# Tuning a nanobody against RaiA

The target is ribosome-associated translation inhibitor RaiA, from Pseudomonadota.

Target sequence: METPLQISFRNMDPSEAVEANVREKASKLERFFDRITSCRVVIEAPHRHHHKGKLYNVRIDLTVPGKELVVTHSGPGNHAHEDVYVAIRDAFGAAARQLEDHARKIREA

Starting nanobody, numbered sequentially along the chain: EVQLVESGGGVVQPGGSLRLSCVASRINFSSSPMAWYRQTPGNQRDWLATIFSSGRTYYADSVKGRFTVSRDNAKNTVYLQMNSLRPEDTALYYCRDQTSGYWGQGTLVTVSS

This is the structural model for those sequences.
């Protein structure tokens, strides 16, 4: 991926497998919209003893000309190794929809 | 079985520098993410830095800008360069192979006047 990609891990040690998954999704996103100038992804693991922190949370900040797009998505509550990957998939799906909507508005302006 | 041997610890004055080494055997080192941790008595091990097999690095805020992790795949070795050392950096330092989860024996770093 040629667009700058910054990945942060919160409440978890950095994971090469998770990073690779995020990088793959981000590369696919860049294929849909070539005007992305930066991409930041924050992955937060569930917090013990915290009601709102029981789920993985994925935030994606995209910078495009003239705008910053922000997506936040919580993972499922299955307490499984794959919960983080579902959260990443869903967050990037939402990001793709926002980019498509943004591109459509520019063309129609 | 995986063996990790840390070295390079010692006594240094505040503001000084040390370079820690961790030699790994019986692992596929070039494919393994490697990390450094430290521990003070009575506390859990604190994560400090990670280097992925890709070479990408991550640091805890407490050491960012002062510590540098690197690797030499030809020597099956991961390094921790520690600069601008402070008394609160005094600890037993461990390397860890994230693939196997094994720990080394630790090397002691003491920072005092």
């Amino acid at each position: 991926m040629e667009t700058p990609l910054q990945i942060s891990f919160r409440n978890m040690d950095p994971s090469e497998a998770v990073e690779a998954n995020v990088r793959e999704k981000a590369s696919k996103l860049e294929r849909f919209f070539d005007r992305i100038t930066s991409c930041r992804v924050v992955i937060e693991a569930p917090h013990r003893h915290h009601h709102k922190g029981k789920l993985y949370n994925v935030r994606i900040d995209l910078t495009v000309p003239g705008k910053e797009l922000v997506v936040t998505h919580s993972g499922p509550g299955n307490h499984a190794h794959e919960d983080v990957y579902v959260a990443i998939r869903d967050a990037f799906g939402a990001a793709a929809r926002q980019l498509e909507d943004h591109a459509r508005k520019i063309r129609e302006a | 079985e995986v063996q990790l041997v840390e070295s390079g610890g010692g006594v240094v004055q505040p503001g000084g520098s040390l370079r820690l080494s961790c030699v790994a055997s019986r692992i596929n080192f070039s494919s393994s993410p490697m990390a450094w941790y430290r521990q003070t008595p009575g506390n859990q091990r604190d994560w400090l830095a990670t280097i992925f097999s890709s070479g990408r690095t991550y640091y805890a805020d407490s050491v960012k800008g002062r510590f540098t992790v690197s690797r030499d795949n030809a020597k099956n070795t991961v390094y921790l360069q520690m600069n601008s050392l402070r008394p609160e950096d005094t600890a037993l330092y461990y390397c860890r192979d994230q693939t196997s989860g094994y720990w080394g024996q630790g090397t002691l770093v003491t920072v005092s006047s």

None of these binders has been made or tested, so every structure and binding effect here is a prediction.

## 1. Is T50I expected to enhance or reduce affinity?

The nanobody's T50, in CDR2, rests against P14 in a target loop. Isoleucine replaces its hydroxyl with more hydrocarbon.

Result: It is expected to reduce affinity sharply.

The variant has no reliable bound structure. A greasier side chain might seem a good match for proline, but this spot may need threonine's small size or its polarity. The starting design remains the incumbent, the best so far.

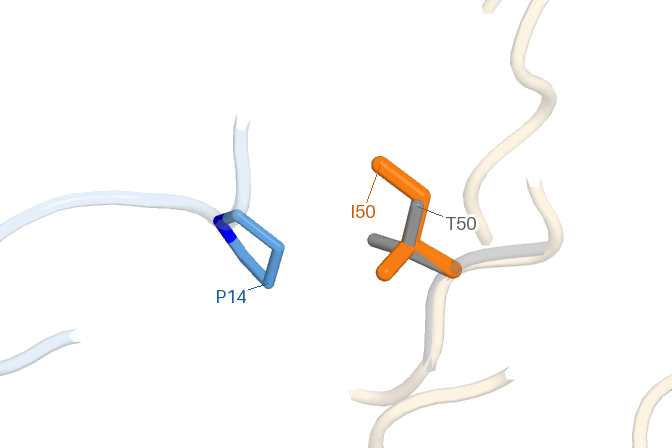
T50I overlaid on the incumbent's pose near target P14, with the old side chain gray, the new one orange and target residues blue. In every panel, a dashed line is a polar contact in that particular model; some don't hold up in repeat predictions, and the text doesn't count them.

## 2. Is P33A a predicted upgrade over the incumbent?

The nanobody's P33, in CDR1, leans on E16 in the target's helix. Alanine removes the rigid ring.

Result: No, it is a sideways move in predicted binding.

A33 only grazes E16, which suggests that the ring's packing contributes little. The mutation is not kept.

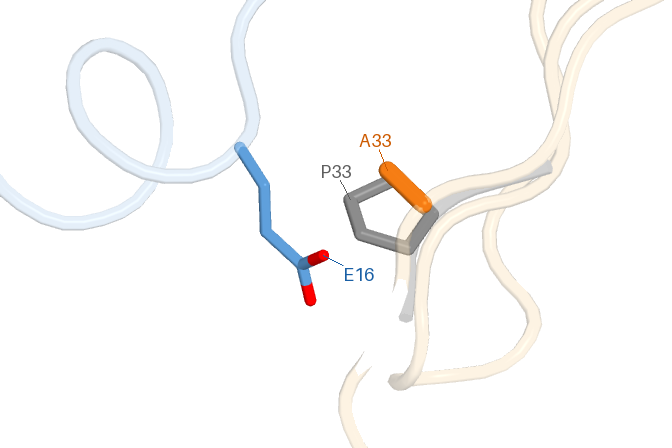
P33A beside target E16.

## 3. Are P33S and Q98K predicted to make the nanobody bind better?

Serine puts a hydroxyl where the nanobody's P33 meets target E16. Lysine adds a positive charge in CDR3, where Q98 hydrogen-bonds to the backbone of target P14.

Result: Yes, predicted binding goes up.

S33 hydrogen-bonds to E16. K98 keeps the P14 backbone bond, lies against target D13 and forms a salt bridge with it. Elsewhere, the nanobody's W47 and T50 gain hydrogen bonds to D13, and W47 meets target M12, while S54 loses its backbone bond to E16.

Both mutations give an acidic target residue a polar partner, a plausible source of the gain, though their shares cannot be separated here. Both carry forward in the new incumbent.

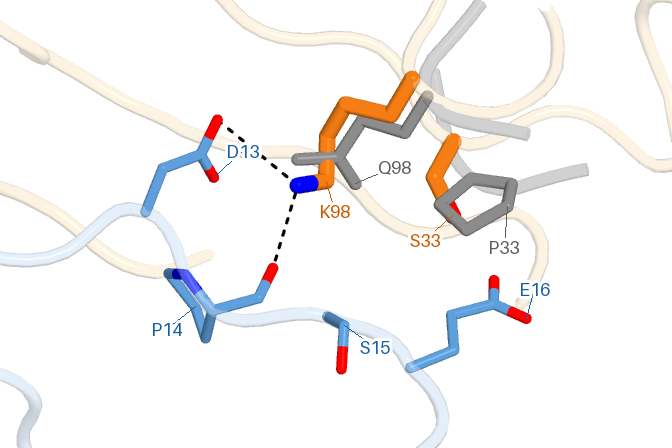
P33S and Q98K with target D13, P14, S15 and E16.

## 4. Is it true that F52W with R56D is predicted to bind more poorly than the incumbent?

In CDR2, the nanobody's F52 covers target P14, S15, E16 and E19. R56 forms a salt bridge with E19 and lies against the like-charged target R23. The mutations enlarge the ring and reverse the charge.

Result: Yes, predicted binding is far poorer.

No convincing complex emerges. Aspartate might suit R23 but could repel E19, and tryptophan may be too bulky. Either could be responsible, and neither is kept.

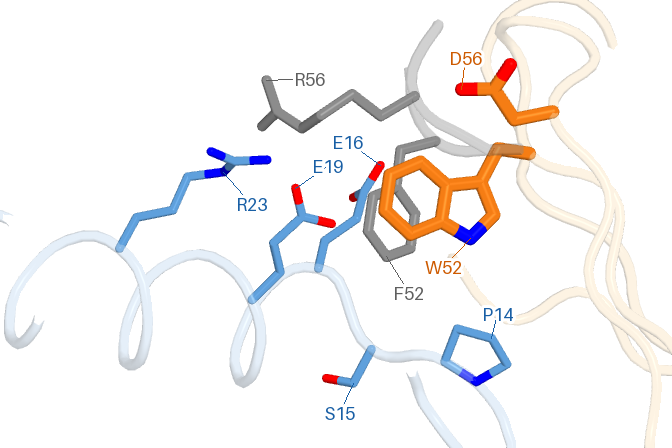
F52W and R56D with target P14, S15, E16, E19 and R23.

## 5. Are S33D and Y58H likely to harm predicted binding?

The nanobody's S33 hydrogen-bonds to target E16. Its Y58, in CDR2, packs against target I7, F9, P14 and E19 and hydrogen-bonds to E19 and R23.

Result: Yes, they are predicted to be very harmful.

The binding position becomes uncertain. Aspartate would put a negative charge beside E16, while histidine lacks tyrosine's reach. The two effects cannot be untangled, and the incumbent stays.

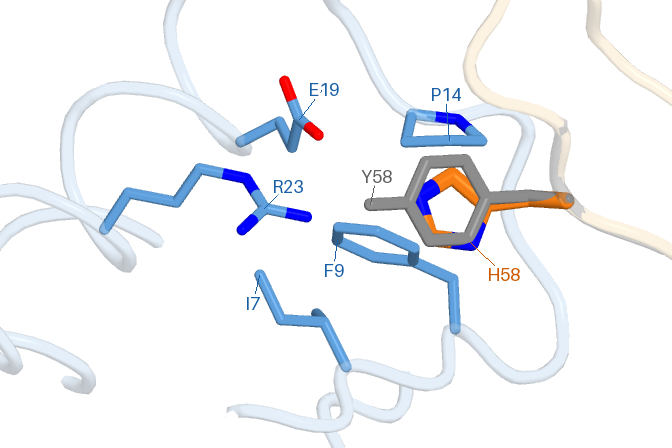
Y58H overlaid on the incumbent's pose among target I7, F9, P14, E19 and R23.

## 6. Are Y58P and Y59K expected to enhance or reduce affinity?

The nanobody's Y58 spans the target's strand, loop and helix, whereas its neighbor Y59 only brushes target F9. Both aromatic rings are replaced.

Result: They are expected to reduce affinity greatly.

There is no dependable model of the complex. Proline cannot reproduce tyrosine's contacts and may distort the backbone, making it the likelier cause, although Y59K could contribute. Both are dropped.

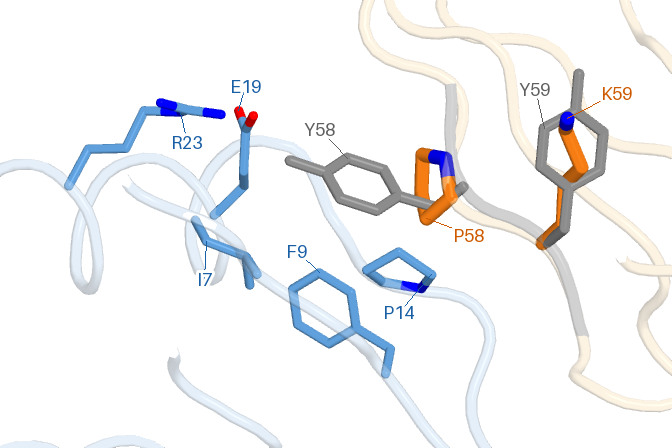
Y58P and Y59K overlaid on the incumbent's pose near target I7, F9, P14, E19 and R23.

## 7. Is S33K with R56V a predicted upgrade?

Lysine replaces the nanobody serine that bonds to target E16, and valine replaces the arginine that pairs with target E19.

Result: No, it is a large predicted downgrade.

The variant finds no clear docking position. Lysine could in principle pair with E16, but valine cannot maintain the E19 salt bridge. That loss, or a poor fit for lysine, may explain the drop. The incumbent holds.

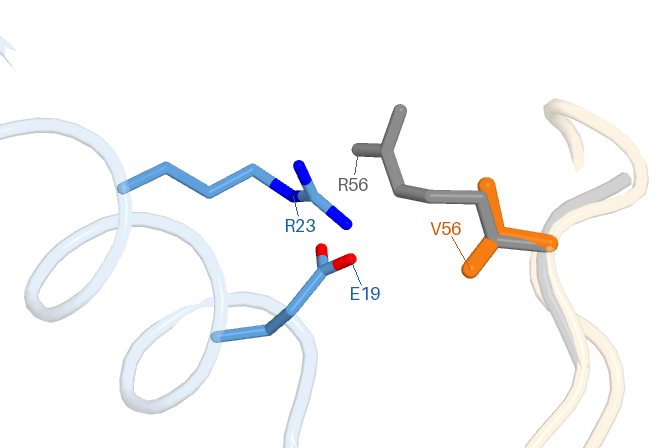
R56V overlaid on the incumbent's pose beside target E19 and R23.

## 8. Is Y58K predicted to make the nanobody bind better?

Here only the nanobody's Y58 changes. A flexible, positive chain replaces the ring that touches target I7, F9 and P14 and the hydroxyl that serves E19 and R23.

Result: No, it is predicted to bind much worse.

Changing this residue alone is enough to leave the binding mode unresolved. Lysine might complement E19, but it probably covers the hydrophobic patch poorly and could repel R23. Y58 stays.

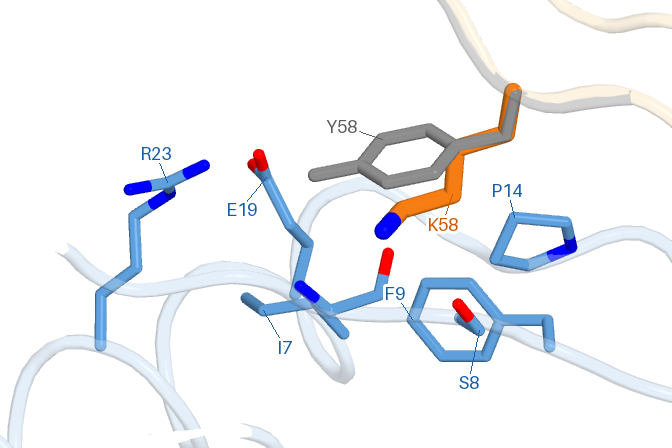
Y58K overlaid on the incumbent's pose among target I7, S8, F9, P14, E19 and R23.

## 9. Is it true that R56Y with Y58M is expected to bind more poorly than the incumbent?

The nanobody's R56 and Y58 both engage target E19 and R23. Position 56 becomes aromatic, while position 58 becomes flexible and nonpolar.

Result: Yes, its predicted binding is much weaker.

No trustworthy arrangement is found. Methionine could offer some packing, but it lacks the hydroxyl, and a tyrosine at 56 cannot form a salt bridge. The combined loss of polar contacts may be too much. Neither mutation is adopted.

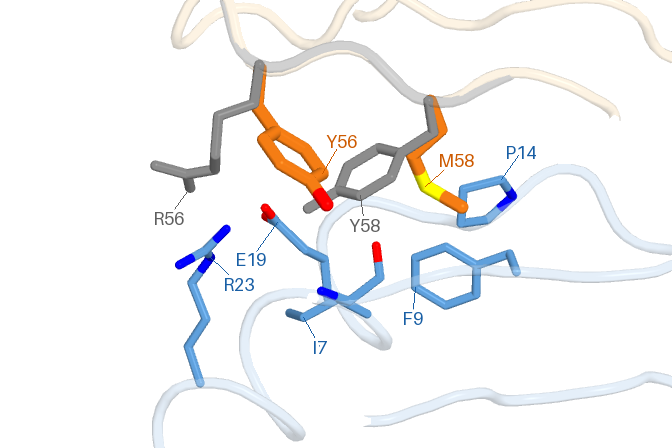
R56Y and Y58M overlaid on the incumbent's pose near target I7, F9, P14, E19 and R23.

## 10. Is K98N likely to harm predicted binding?

The nanobody's K98 pairs with target D13 and bonds to the P14 backbone. Asparagine is shorter and uncharged.

Result: Yes, it is likely harmful to predicted binding.

N98 makes no lasting contact with the target. The nanobody's S33 also loses its bond to E16, and W47 loses its D13 bond and M12 packing, though T50 regains contact with P14. Lysine's reach and charge appear to steady the surrounding interface, and K98 is retained.

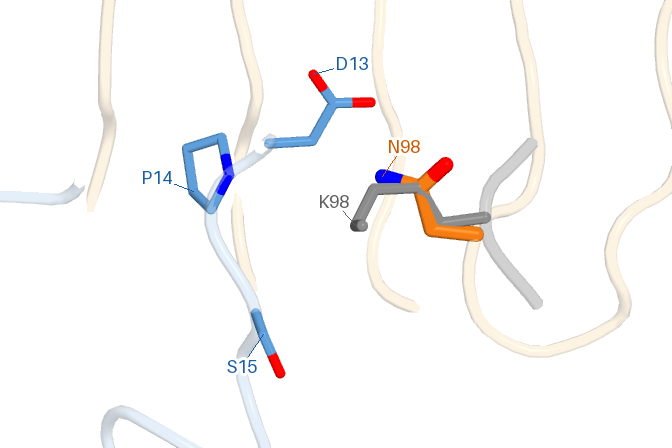
K98N with target D13, P14 and S15.

## 11. Are Y58R and K98R expected to enhance or reduce affinity?

Arginine replaces both the nanobody's Y58, which lies across target I7, F9 and P14, and its K98, the partner of target D13.

Result: They are expected to reduce affinity severely.

The complex cannot be modelled with confidence. K98R preserves the charge, whereas Y58R resembles the earlier Y58K, so suspicion falls on position 58. K98R's own effect is unknown, and the incumbent is unchanged.

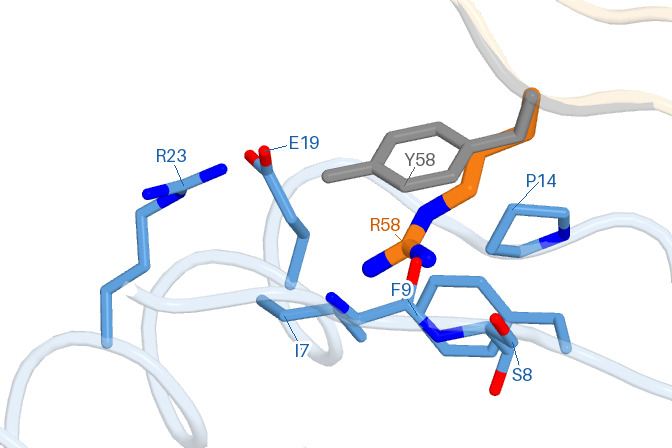
Y58R overlaid on the incumbent's pose among target I7, S8, F9, P14, E19 and R23.

## 12. Is T50Q a predicted upgrade?

In the incumbent, the nanobody's T50 hydrogen-bonds to target D13. Glutamine is also polar, but longer.

Result: No, it is a steep predicted downgrade.

Q50 touches target P14 and bonds to its backbone instead. Meanwhile, the nanobody loses the S33 bond to E16, Y37 packing on D13 and W47 packing on M12. Since isoleucine also fares badly, this position probably has little room for anything larger than threonine. T50 stays.

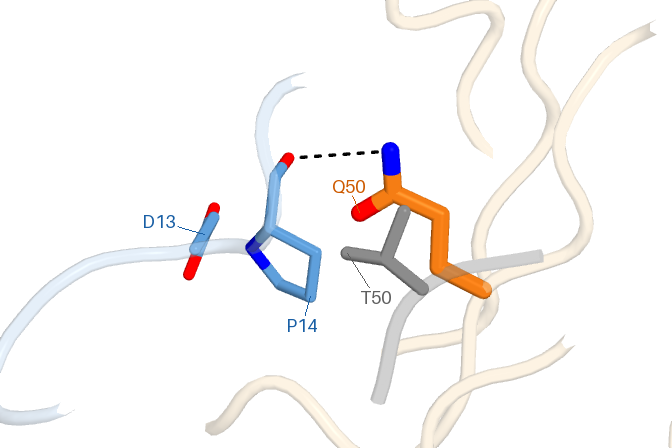
T50Q beside target D13 and P14.

## 13. Are F52W and R56P predicted to make the nanobody bind better?

The nanobody's F52, lying over target P14 through E16 and E19, again becomes tryptophan. This time proline replaces R56, the salt-bridge partner of E19.

Result: No, predicted binding is far worse.

The variant settles into no credible complex. Proline removes the charge and may strain CDR2. Both tryptophan variants also lose R56, so F52W cannot be judged on its own. The pair is discarded.

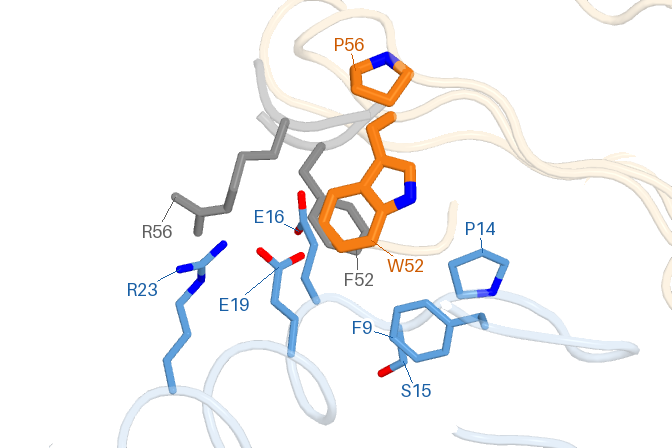
F52W and R56P with target F9, P14, S15, E16, E19 and R23.

## 14. Is it true that S33T with A35W is predicted to bind more poorly than the incumbent?

In CDR1, the nanobody's S33 bonds to target E16, and A35 lightly touches target D13. The first gains a methyl group, the second a large double ring.

Result: Yes, it is predicted to bind far more poorly.

The modelled docking is unreliable. Threonine keeps the hydroxyl, so crowding by tryptophan near D13 seems the likelier explanation, though neither mutation is isolated. Neither carries forward.

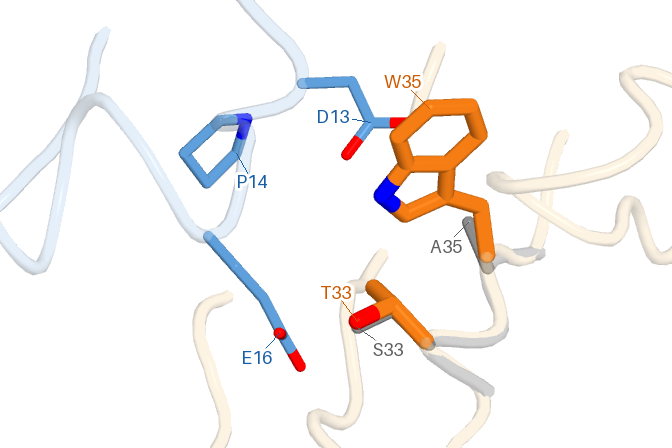
S33T and A35W overlaid on the incumbent's pose near target D13, P14 and E16.

## 15. Is S33H likely to harm predicted binding?

Histidine puts a polar ring in place of the nanobody's S33 hydroxyl, which bonds to target E16.

Result: No, it is likely neutral for predicted binding.

H33 rests against E16 without the hydrogen bond. Together with P33A, this suggests that position 33 has some latitude and that the bond is dispensable. The incumbent keeps serine.

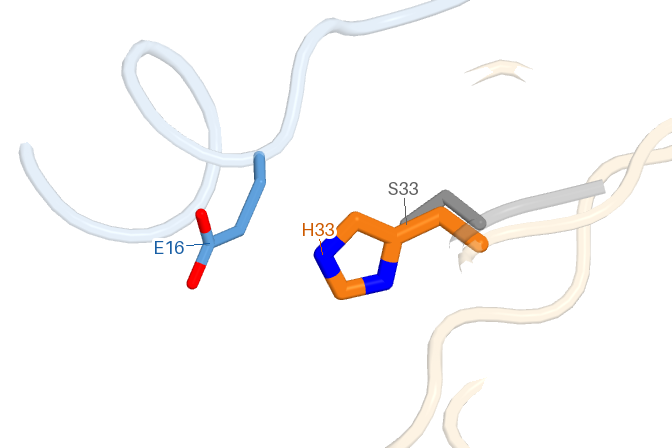
S33H beside target E16.

## 16. Is F52L expected to enhance or reduce affinity?

The nanobody's F52 contacts target P14, S15, E16 and E19. Leucine is still hydrophobic, but smaller and not aromatic.

Result: It is expected to enhance affinity.

L52 packs against just E16 and E19, so the contacts alone do not explain the gain. A smaller side chain may sit more comfortably at the start of the target's helix. F52L joins P33S and Q98K in the new incumbent.

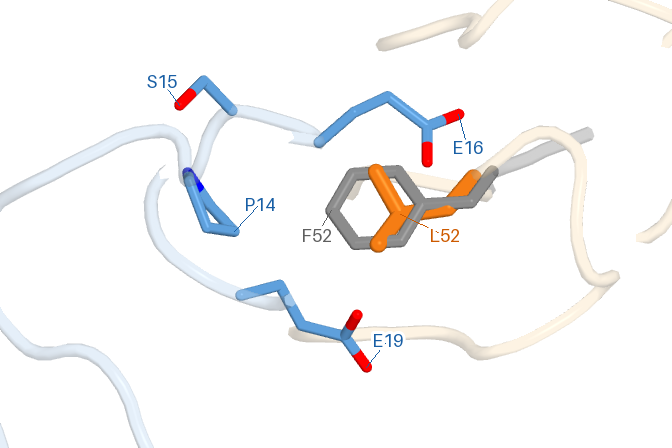
F52L with target P14, S15, E16 and E19.

## 17. Is R56L a predicted upgrade?

The nanobody's R56 forms a salt bridge with target E19 while lying against target R23. Leucine removes both the attraction and the possible repulsion.

Result: No, it is a major predicted downgrade.

No well-defined complex remains. With only R56 changed, the likely lesson is that pairing with E19 outweighs any cost of sitting near R23. This fits every other variant that replaces the arginine, and R56 stays.

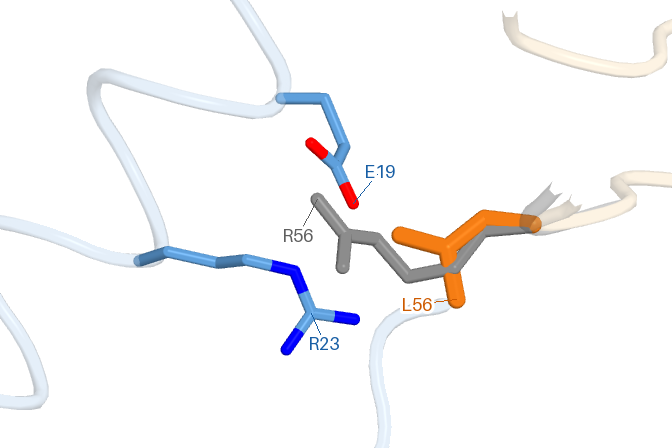
R56L overlaid on the incumbent's pose beside target E19 and R23.

## What RaiA wants from a binder

The best design carries P33S, F52L and Q98K. It is predicted to bind far better than the starting nanobody, with moderate confidence in the modelled interface.

Final sequence: EVQLVESGGGVVQPGGSLRLSCVASRINFSSSSMAWYRQTPGNQRDWLATILSSGRTYYADSVKGRFTVSRDNAKNTVYLQMNSLRPEDTALYYCRDKTSGYWGQGTLVTVSS

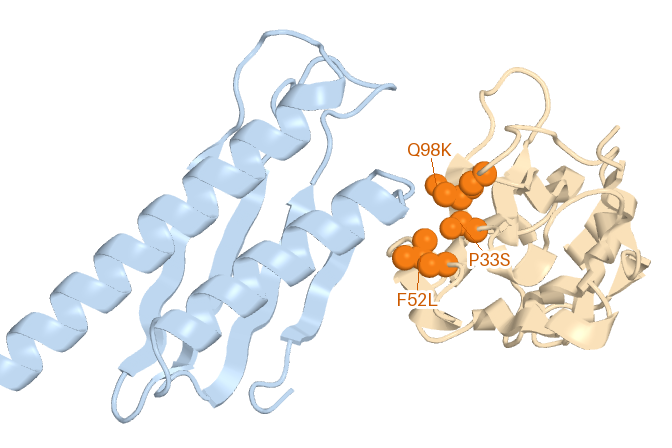
The final complex, with the target pale blue, the nanobody pale orange and side chains that differ from the start as orange spheres.

At the target's loop, the predictions favor surrounding D13 with polar partners: a long, positive K98, a small T50, and hydrogen bonds from framework residues Y37 and W47. The nanobody's W47 also covers target M12 and P14.

Along the target's helix, they favor a positive R56 for E19 and the modest hydrophobic bulk of L52 against E16 and E19. The nanobody's S53 and S33 hydrogen-bond to E16, although histidine serves about as well at 33.

Toward the target's strand, they favor tyrosine at 58, with a ring to cover I7, F9 and nearby P14 and a hydroxyl for E19 and R23. The nanobody's D61 adds a salt bridge to target R10, though no variant probes it.

The predictions argue against replacing Y58 or R56, enlarging T50, or swapping K98 for a short, neutral residue. Tryptophan at 35 or 52 is also suspect, but that evidence comes only from paired mutations.